The target is a haloacid dehalogenase from Cellulomonas.

Target sequence: MPEQRGGVLATDLDGTVVDVNTFPYFVRFLTRRLVAERRPAALGALVAAGVLRKLHVLPHHAFKRLVCDLGAGVPADQVADWARTMLAEHGHPEVVAMVREWEGRTILTTAAPQVYADHLAAALDIPEVHASYVRQRTLVNNEGPQKTVRLRAAGLDRVDVFLTDDTVIDLPMAELADVVYEVRHGGRIREFEVRPGSGAGPA

Starting nanobody, numbered sequentially along the chain: EVQLVESGGGLVQPGGSLRLSCVGSGRGFAFYDVGWYRQAPGQEPEFLARITIASDTNYADSVKGRFTISRDLAKSTVYLQMDYLKPEDTAVYYCNAYNRFTGREAWGQGTQVTVSS

A model of the two together, with the target as the first chain:
């Protein structure tokens, strides 16, 4: 009898493991760190970029790239403390329990920047992180179909369980999962059927 | 391997209520569907209720409307609220857990429920 120990679980971060979008929270954290570290040039750049983004002059990917670059300069232990606080204040307890209880391989797959997603994954005991990062001045954004590209680069073409709060944006990943659990408001979980009526066969 | 411990049984008067708990321990309990069964001496086990990890529930006709199954995934606990108890509900109550991803199954040791004056 083959020894299959749970297989692969993949989970999104924002709205799934936590009840918020983590990116604005990280921007606020960066602002506080740049003030505390007395770095006025970097703070000025962040504020200016935020204003330009609000005025629709700066695209979001360019703003996200700046946040990734500035975040890389923050000491790792401070980002780790922030990540633990985010989970304590905003974690969906039922989803966190599911992720920690999975006996097999676990993957955090998120559009969130790698610079802080790594620390949230560590706080969740998830060793494998597929996130957004900057490579050669270009943002590699791990969203939608890109999540499946990254999954395949990791040697996987399916997962056993996928957790997400957005079955529209994450439909490409959902199509690769044997079971999809949609995380709804309040952390409630429901099984999502990728193709209505296609589950008529035996379970 | 998952282990299950039932609690909350006891003696209750007809028309009374009890709340049974099934606490799961061991890695992976969050991915088990959990059900309640009962067995009176000399009888075959009777299915009562089941709850999936997504909180979908299913009840036997004999208890529908009187028993309610619920789940707290974060606490690794499944509950059976039993209302309007009758002497015929006297039995040992067992929880059962089944993992549809691995095929593994576990049973608790049972808790006694006695409904009598």
């Amino acid at each position: 009898m083959p020894e299959q120990r749970g297989g692969v679980l993949a989970t999104d971060l924002d709205g799934t493991v936590v009840d918020v979008n983590t990116f604005p929270y990280f921007v606020r954290f960066l602002t506080r760190r740049l003030v505390a570290e007395r770095r006025p040039a970097a703070l000025g750049a962040l504020v200016a970029a935020g204003v330009l983004r609000k005025l629709h002059v700066l695209p979001h990917h360019a703003f996200k790239r700046l946040v990734c670059d500035l975040g890389a300069g923050v000491p790792a232990d401070q980002v780790a403390d922030w990540a633990r606080t985010m989970l304590a204040e905003h974690g969906h307890p039922e989803v966190v329990a599911m992720v920690r209880e999975w006996e097999g391989r676990t993957i955090l797959t998120t559009a969130a920047p790698q610079v802080y997603a790594d620390h949230l994954a560590a706080a969740l005991d998830i060793p494998e992180v597929h996130a957004s990062y900057v490579r050669q001045r270009t943002l590699v954004n791990n969203e939608g179909p890109q999540k499946t590209v990254r999954l395949r680069a990791a040697g996987l073409d399916r997962v056993d369980v996928f957790l997400t709060d957005d079955t529209v944006i994450d439909l490409p990943m959902a199509e690769l999962a044997d079971v999809v659990y949609e995380v709804r408001h309040g952390g409630r979980i429901r099984e999502f059927e990728v193709r209505p009526g296609s589950g008529a066969g035996p379970a | 391997e998952v282990q299950l411990v039932e609690s909350g049984g006891g003696l209750v008067q007809p028309g009374g209520s009890l709340r049974l708990s099934c606490v799961g321990s061991g890695r992976g309990f969050a991915f088990y569907d959990v059900g309640w069964y009962r067995q009176a001496p000399g009888q075959e086990p009777e299915f009562l209720a089941r709850i999936t990890i997504a909180s979908d529930t299913n009840y036997a006709d004999s208890v529908k409307g009187r028993f309610t199954i619920s789940r707290d995934l974060a606490k690794s606990t499944v509950y059976l609220q039993m209302d309007y108890l009758k002497p015929e509900d006297t039995a040992v109550y067992y929880c059962n857990a089944y993992n549809r991803f691995t095929g593994r199954e576990a049973w608790g040791q049972g808790t006694q429920v006695t409904v009598s004056s």

All structures and binding outcomes here were computed, and none was measured.

## Trial 1: F31L and Y32S

Together, F31L and Y32S in CDR1 were a large predicted improvement, and the variant became the current lead. Leucine kept the phenylalanine's contacts with target M98, E101 and W102 but lost target L9. Position 32 had no lasting contact before or after. Nearby, binder R27 left target E103 and hydrogen-bonded to the backbone of target R100 and W102. The smaller side chains may have let the loop settle differently, though neither substitution can be credited alone.

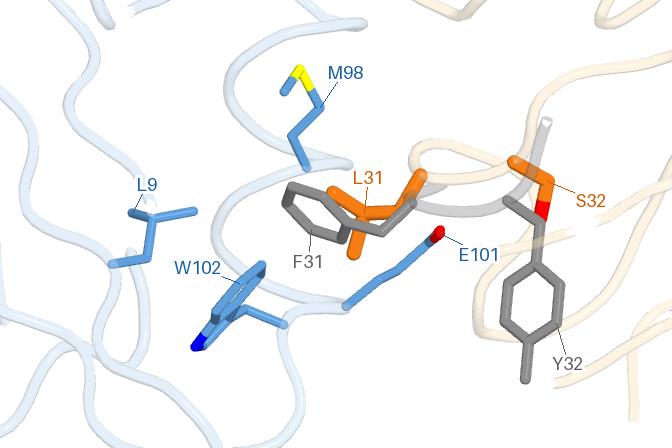
F31L and Y32S with target L9, M98, E101 and W102, showing old side chains in gray, new ones in orange and target residues in blue. The close-ups each come from a single predicted structure, whose polar contacts are dashed; the text goes by what most predictions agree on, which may be fewer bonds.

## Trial 2: A30Y and I53M

A30Y in CDR1 with I53M in CDR2 appeared to impair predicted binding severely. Tyrosine kept the backbone hydrogen bond to target E101 and the contact with A97, but lay against E101 instead of M98. Methionine stayed on target Y181 and traded I189 for M98. An aromatic ring may fit poorly against this target helix, although the two effects were not separated.

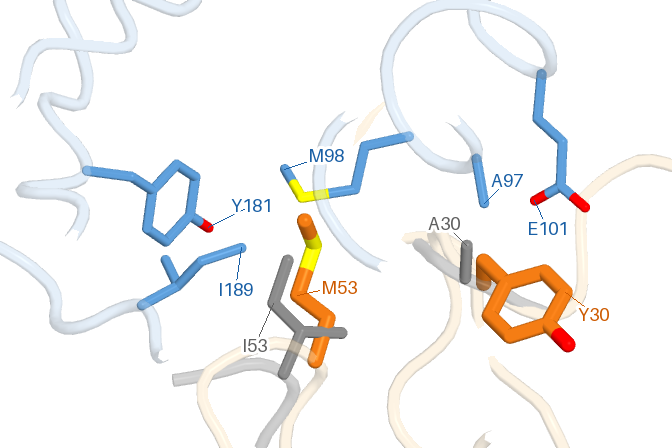
A30Y and I53M with target A97, M98, E101, Y181 and I189.

## Trial 3: R100M

With R100M in CDR3, predicted binding fell sharply. The binder's arginine had formed a hydrogen bond to target Y181 and a salt bridge with E191. Methionine, long but uncharged, made neither and only grazed target V179 and Y181. This site probably needs arginine's charged, hydrogen-donating tip.

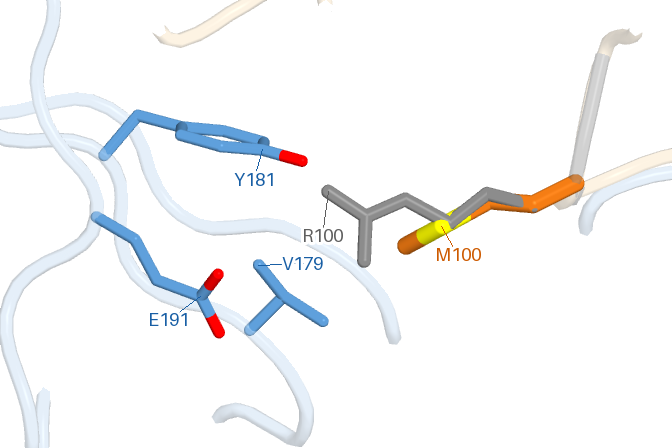
R100M with target V179, Y181 and E191.

## Trial 4: R27D

According to the prediction, R27D made the binder much worse at holding the target. The CDR1 arginine had rested against target E101 and bonded to the backbone of target R100 and W102. Aspartate kept only a faint contact with E101. It is short and cannot donate hydrogen bonds to backbone carbonyls, which plausibly explains the loss.

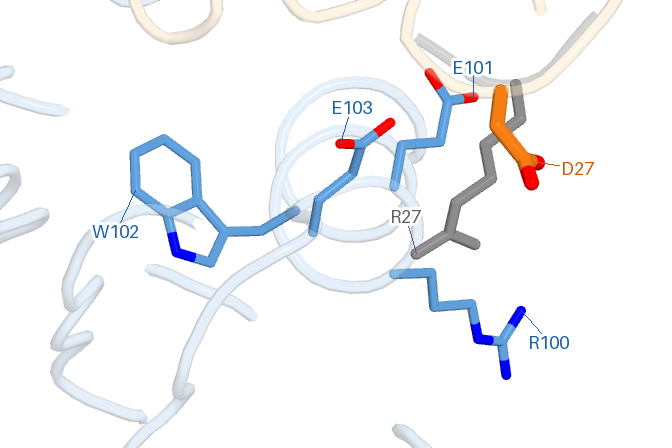
R27D with target R100, E101, W102 and E103.

## Trial 5: G26P and G28L

G26P with G28L, both in CDR1, was a major predicted setback. Binder G26 had brushed target E101, and G28 had made a backbone hydrogen bond to it. The variant could not be placed reliably on the target, so its contacts are unknown. Glycine permits backbone shapes that other residues resist, and either replacement might have distorted the loop.

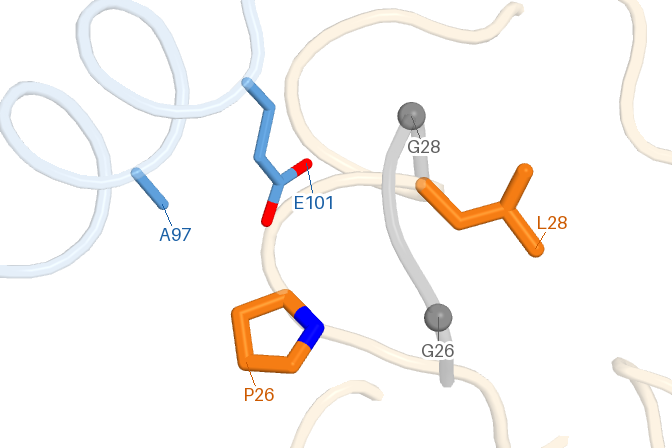
G26P and G28L, laid onto the earlier design's pose, with target A97 and E101.

## Trial 6: T102R and R104K

The CDR3 pair T102R and R104K appeared to weaken predicted binding. In the current lead, binder T102 lay against target E103 while binder R104 formed a salt bridge with it. The new arginine took over that bridge, and the lysine hardly reached E103. The charge pairing had moved along the loop, and the contacts do not clearly explain why that fared worse.

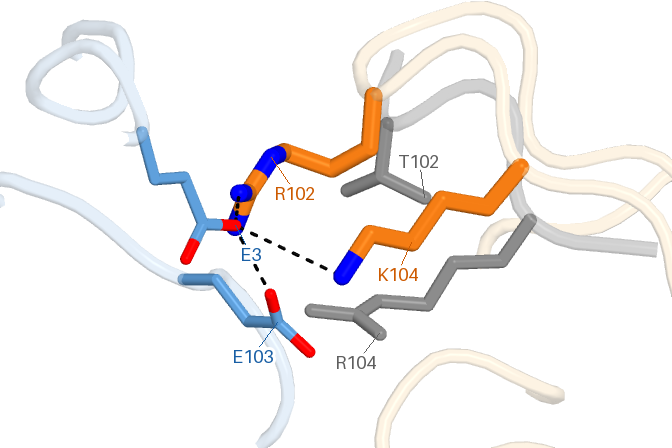
T102R and R104K with target E3 and E103.

## Trial 7: A54L

A54L in CDR2 sent predicted binding downward. Alanine had fitted against target Y181, I189 and R190, whereas leucine lost R190. Its binder neighbour I53 also came away from target Y181 and I189, and binder A30 left target M98, although binder R27 gained contacts. The larger side chain probably pushed CDR2 away from the target's strands.

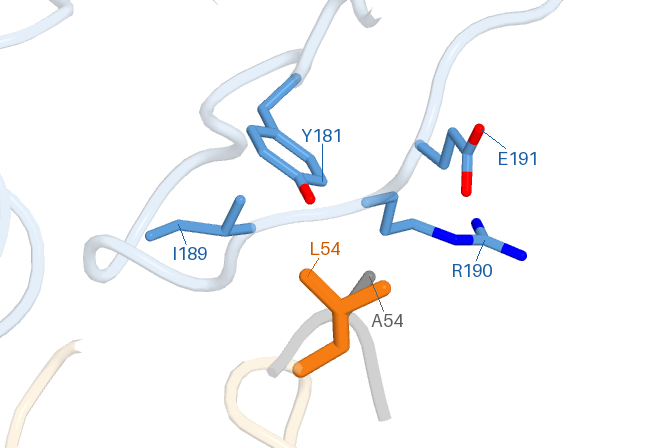
A54L with target Y181, I189, R190 and E191.

## Trial 8: F101V

The prediction made the binder far worse at holding the target with F101V. This CDR3 phenylalanine had sat among target W102, V161 and Y181, a largely hydrophobic patch. With valine, no dependable binding arrangement emerged. Valine is also hydrophobic, so the size and shape of the ring probably mattered.

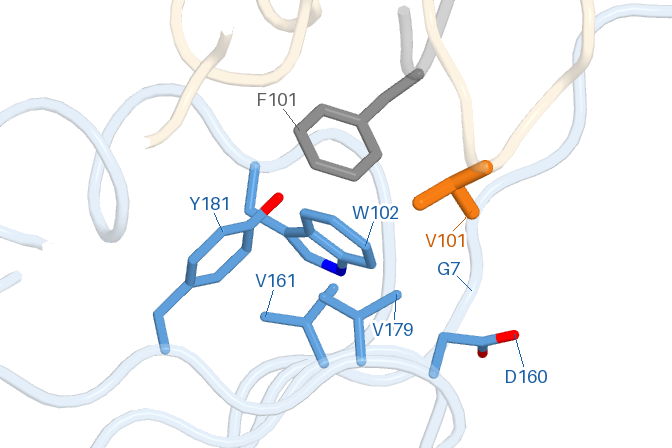
F101V with target G7, W102, D160, V161, V179 and Y181.

## Trial 9: R27I and T102Q

R27I with T102Q amounted to a large predicted setback. Isoleucine still lay against target E101 but lost arginine's hydrogen bonds to the target backbone. Glutamine only skimmed target G6, W102 and E103, loosening threonine's contact with E103. The missing hydrogen bonds would fit the R27D result, though both substitutions may have contributed.

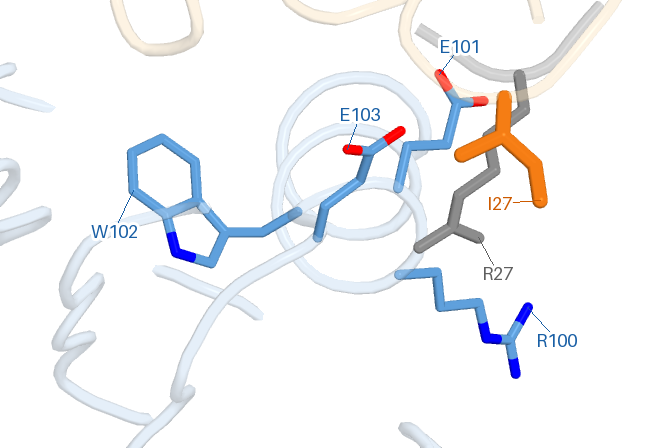
R27I with target R100, E101, W102 and E103.

## Trial 10: G28H and F101Y

G28H with F101Y appeared to damage predicted binding badly. The variant's position on the target was too uncertain to read contacts from. Histidine may have disturbed the backbone hydrogen bond from binder position 28 to target E101, or tyrosine's hydroxyl may have been unwelcome among target W102, V161 and Y181. The trial could not distinguish these explanations.

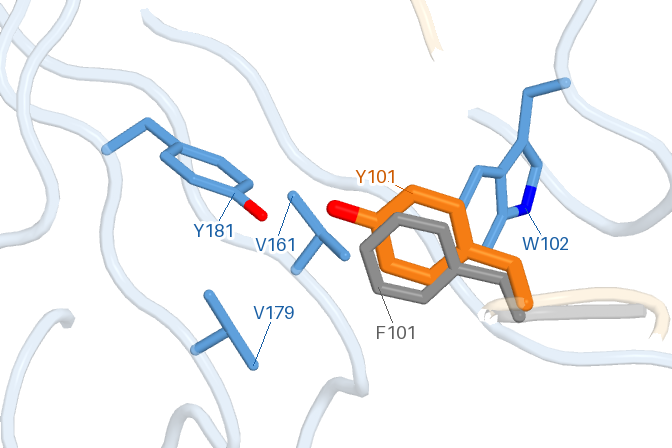
F101Y, laid onto the earlier design's pose, with target W102, V161, V179 and Y181.

## Trial 11: A30F and R100K

For A30F with R100K, the predicted direction was downward. Like tyrosine before it, phenylalanine at binder position 30 kept target A97 and the backbone bond to E101 but lost M98. Lysine preserved the positive charge at binder position 100, yet only brushed target Y181 and E191. Arginine's longer reach and branched tip may be needed to engage both, though the cost cannot be assigned to lysine alone.

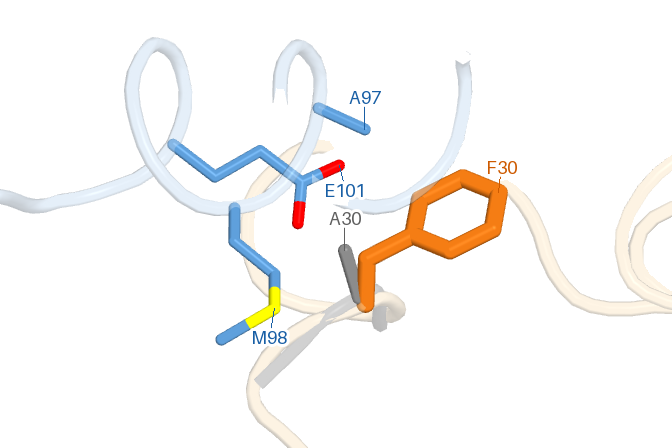
A30F with target A97, M98 and E101.

## Trial 12: G26R and R104Y

According to the prediction, G26R with R104Y left the binder much less able to hold the target. Arginine at position 26 touched target E101 as faintly as glycine had. Tyrosine gave up the salt bridge with target E103 and found no stable partner. Binder R27 also lost its bond to the backbone of target R100, so both CDR1 and CDR3 may have suffered.

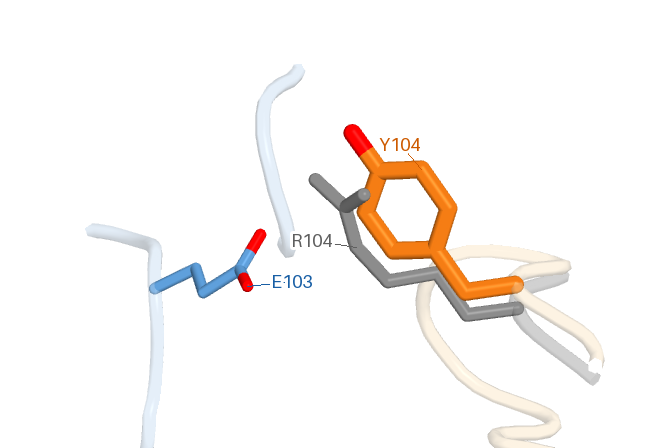
R104Y with target E103.

## Trial 13: R27Q and R104E

R27Q with R104E was a predicted setback. Glutamine stayed against target E101 and bonded to its backbone, in place of arginine's bonds to target R100 and W102. Glutamate formed a salt bridge with target R5 but put a negative charge near target E103. The new interactions apparently did not repay the lost ones and the likely repulsion.

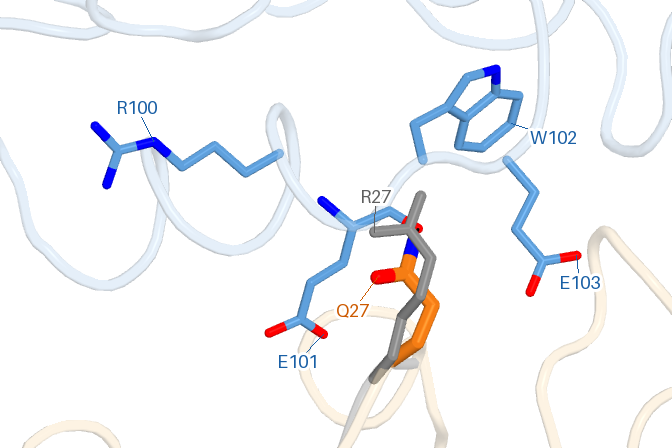
R27Q with target R100, E101, W102 and E103.

## Trial 14: A54G and R104K

A54G with R104K appeared to reduce predicted binding. This time lysine kept the salt bridge with target E103. Glycine made only glancing contact with target Y181, I189, R190 and E191, and binder I53 shifted from target I189 to M98. Losing alanine's methyl group probably loosened CDR2, although lysine may have had a cost too.

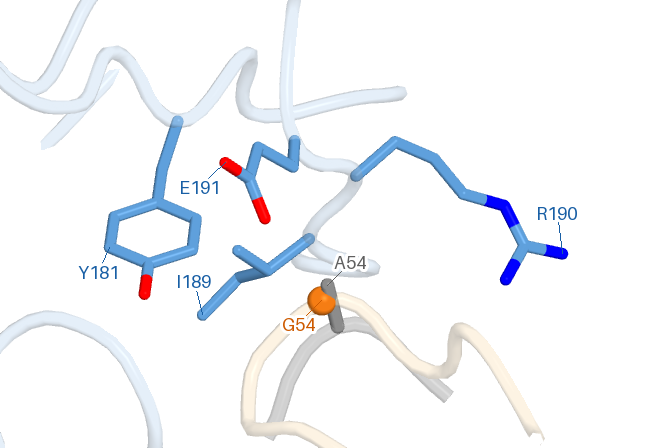
A54G with target Y181, I189, R190 and E191.

## Trial 15: A54G and R104T

Predicted binding also went down when A54G was paired with R104T. Glycine loosened the same contacts, and threonine lost the bridge to target E103. A decline with or without that bridge points toward the shared glycine, without isolating it. Taken with A54L, this suggests that alanine is about the size the site accommodates.

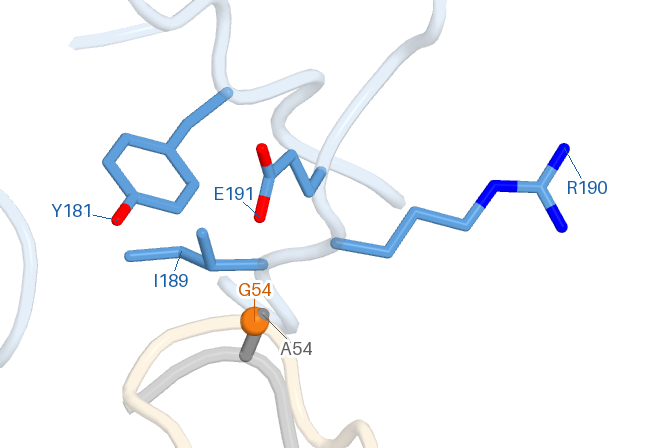
A54G with target Y181, I189, R190 and E191.

## Trial 16: R27L

R27L was predicted to make the binder far worse at holding the target. No trustworthy placement was found, leaving the new contacts unknown. Leucine's side chain cannot reproduce arginine's hydrogen bonds to the backbone of target R100 and W102. As with aspartate, this single substitution suggests that those bonds helped anchor CDR1.

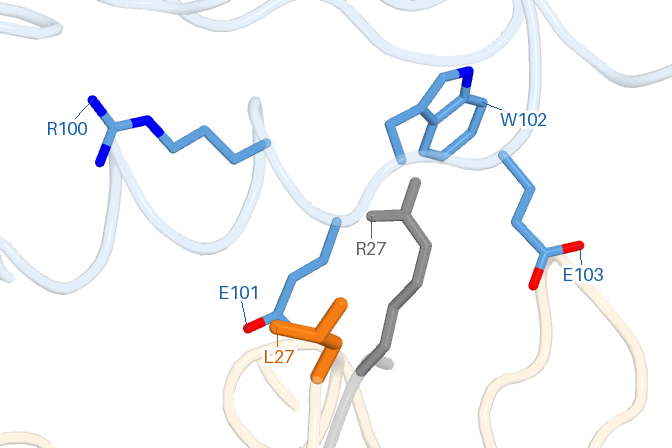
R27L, laid onto the earlier design's pose, with target R100, E101, W102 and E103.

## Trial 17: I53V and T102S

I53V with T102S was roughly neutral in the prediction, and the current lead stayed. Valine kept target Y181 and exchanged I189 for M98, serine's contact with target E103 was faint, and binder F101 picked up target V179. These small losses and gains may have balanced. Methionine made the same exchange in trial 2, so that shift alone seems unlikely to explain the earlier drop.

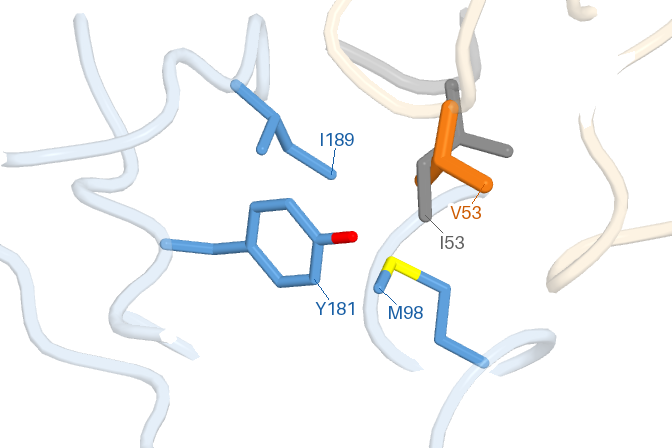
I53V with target M98, Y181 and I189.

## Trial 18: T102F

T102F appeared to improve predicted binding, and the variant became the current lead. Threonine had rested only against target E103, while phenylalanine also reached target G7 and W102. Its broad ring probably covered this loop surface in a way that arginine, glutamine and serine had not.

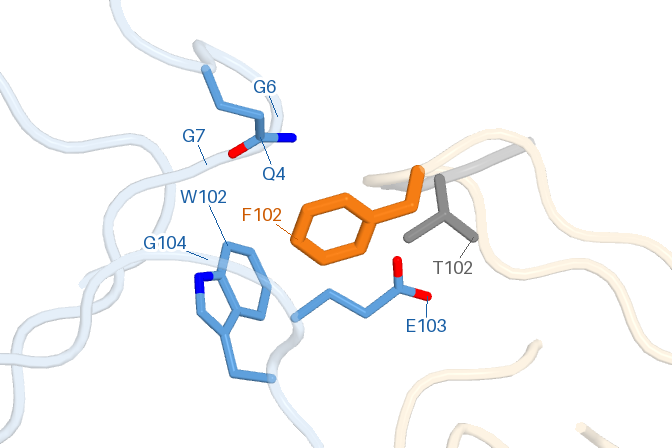
T102F with target Q4, G6, G7, W102, E103 and G104.

## What the target wants

The best design overall carried F31L, Y32S and T102F. It had a confidently modelled interface and was predicted to bind far better than the starting nanobody.

Final sequence: EVQLVESGGGLVQPGGSLRLSCVGSGRGFALSDVGWYRQAPGQEPEFLARITIASDTNYADSVKGRFTISRDLAKSTVYLQMDYLKPEDTAVYYCNAYNRFFGREAWGQGTQVTVSS

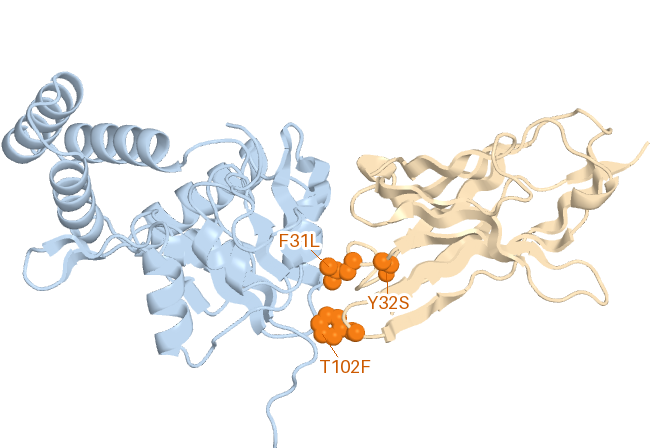
The final complex, with the target in pale blue, the binder in pale orange and side chains that differ from the start as orange spheres.

In CDR1, the predictions favor arginine at position 27, bonding to the target backbone at R100, and an undisturbed stretch from 28 to 30, whose backbone bonds to target E101. They favor leucine at 31, against target M98, E101 and W102, together with serine at 32. Glycines at 26 and 28 and alanine at 30 seem safest, although they were only changed in paired substitutions.

In CDR2, they favor a branched hydrophobic residue at 53 and alanine at 54, both against target Y181 and its neighbours. In CDR3, they favor arginine at 100 for target Y181 and E191, and phenylalanines at 101 and 102, both contacting target W102. Arginine at 104, paired with target E103, is also favored, on less direct evidence.

The changes to avoid, by these predictions, are replacing binder R27, R100 or F101, adding bulk at 26, 28, 30 or 54, shrinking 54 to glycine, and placing negative charge beside target E103.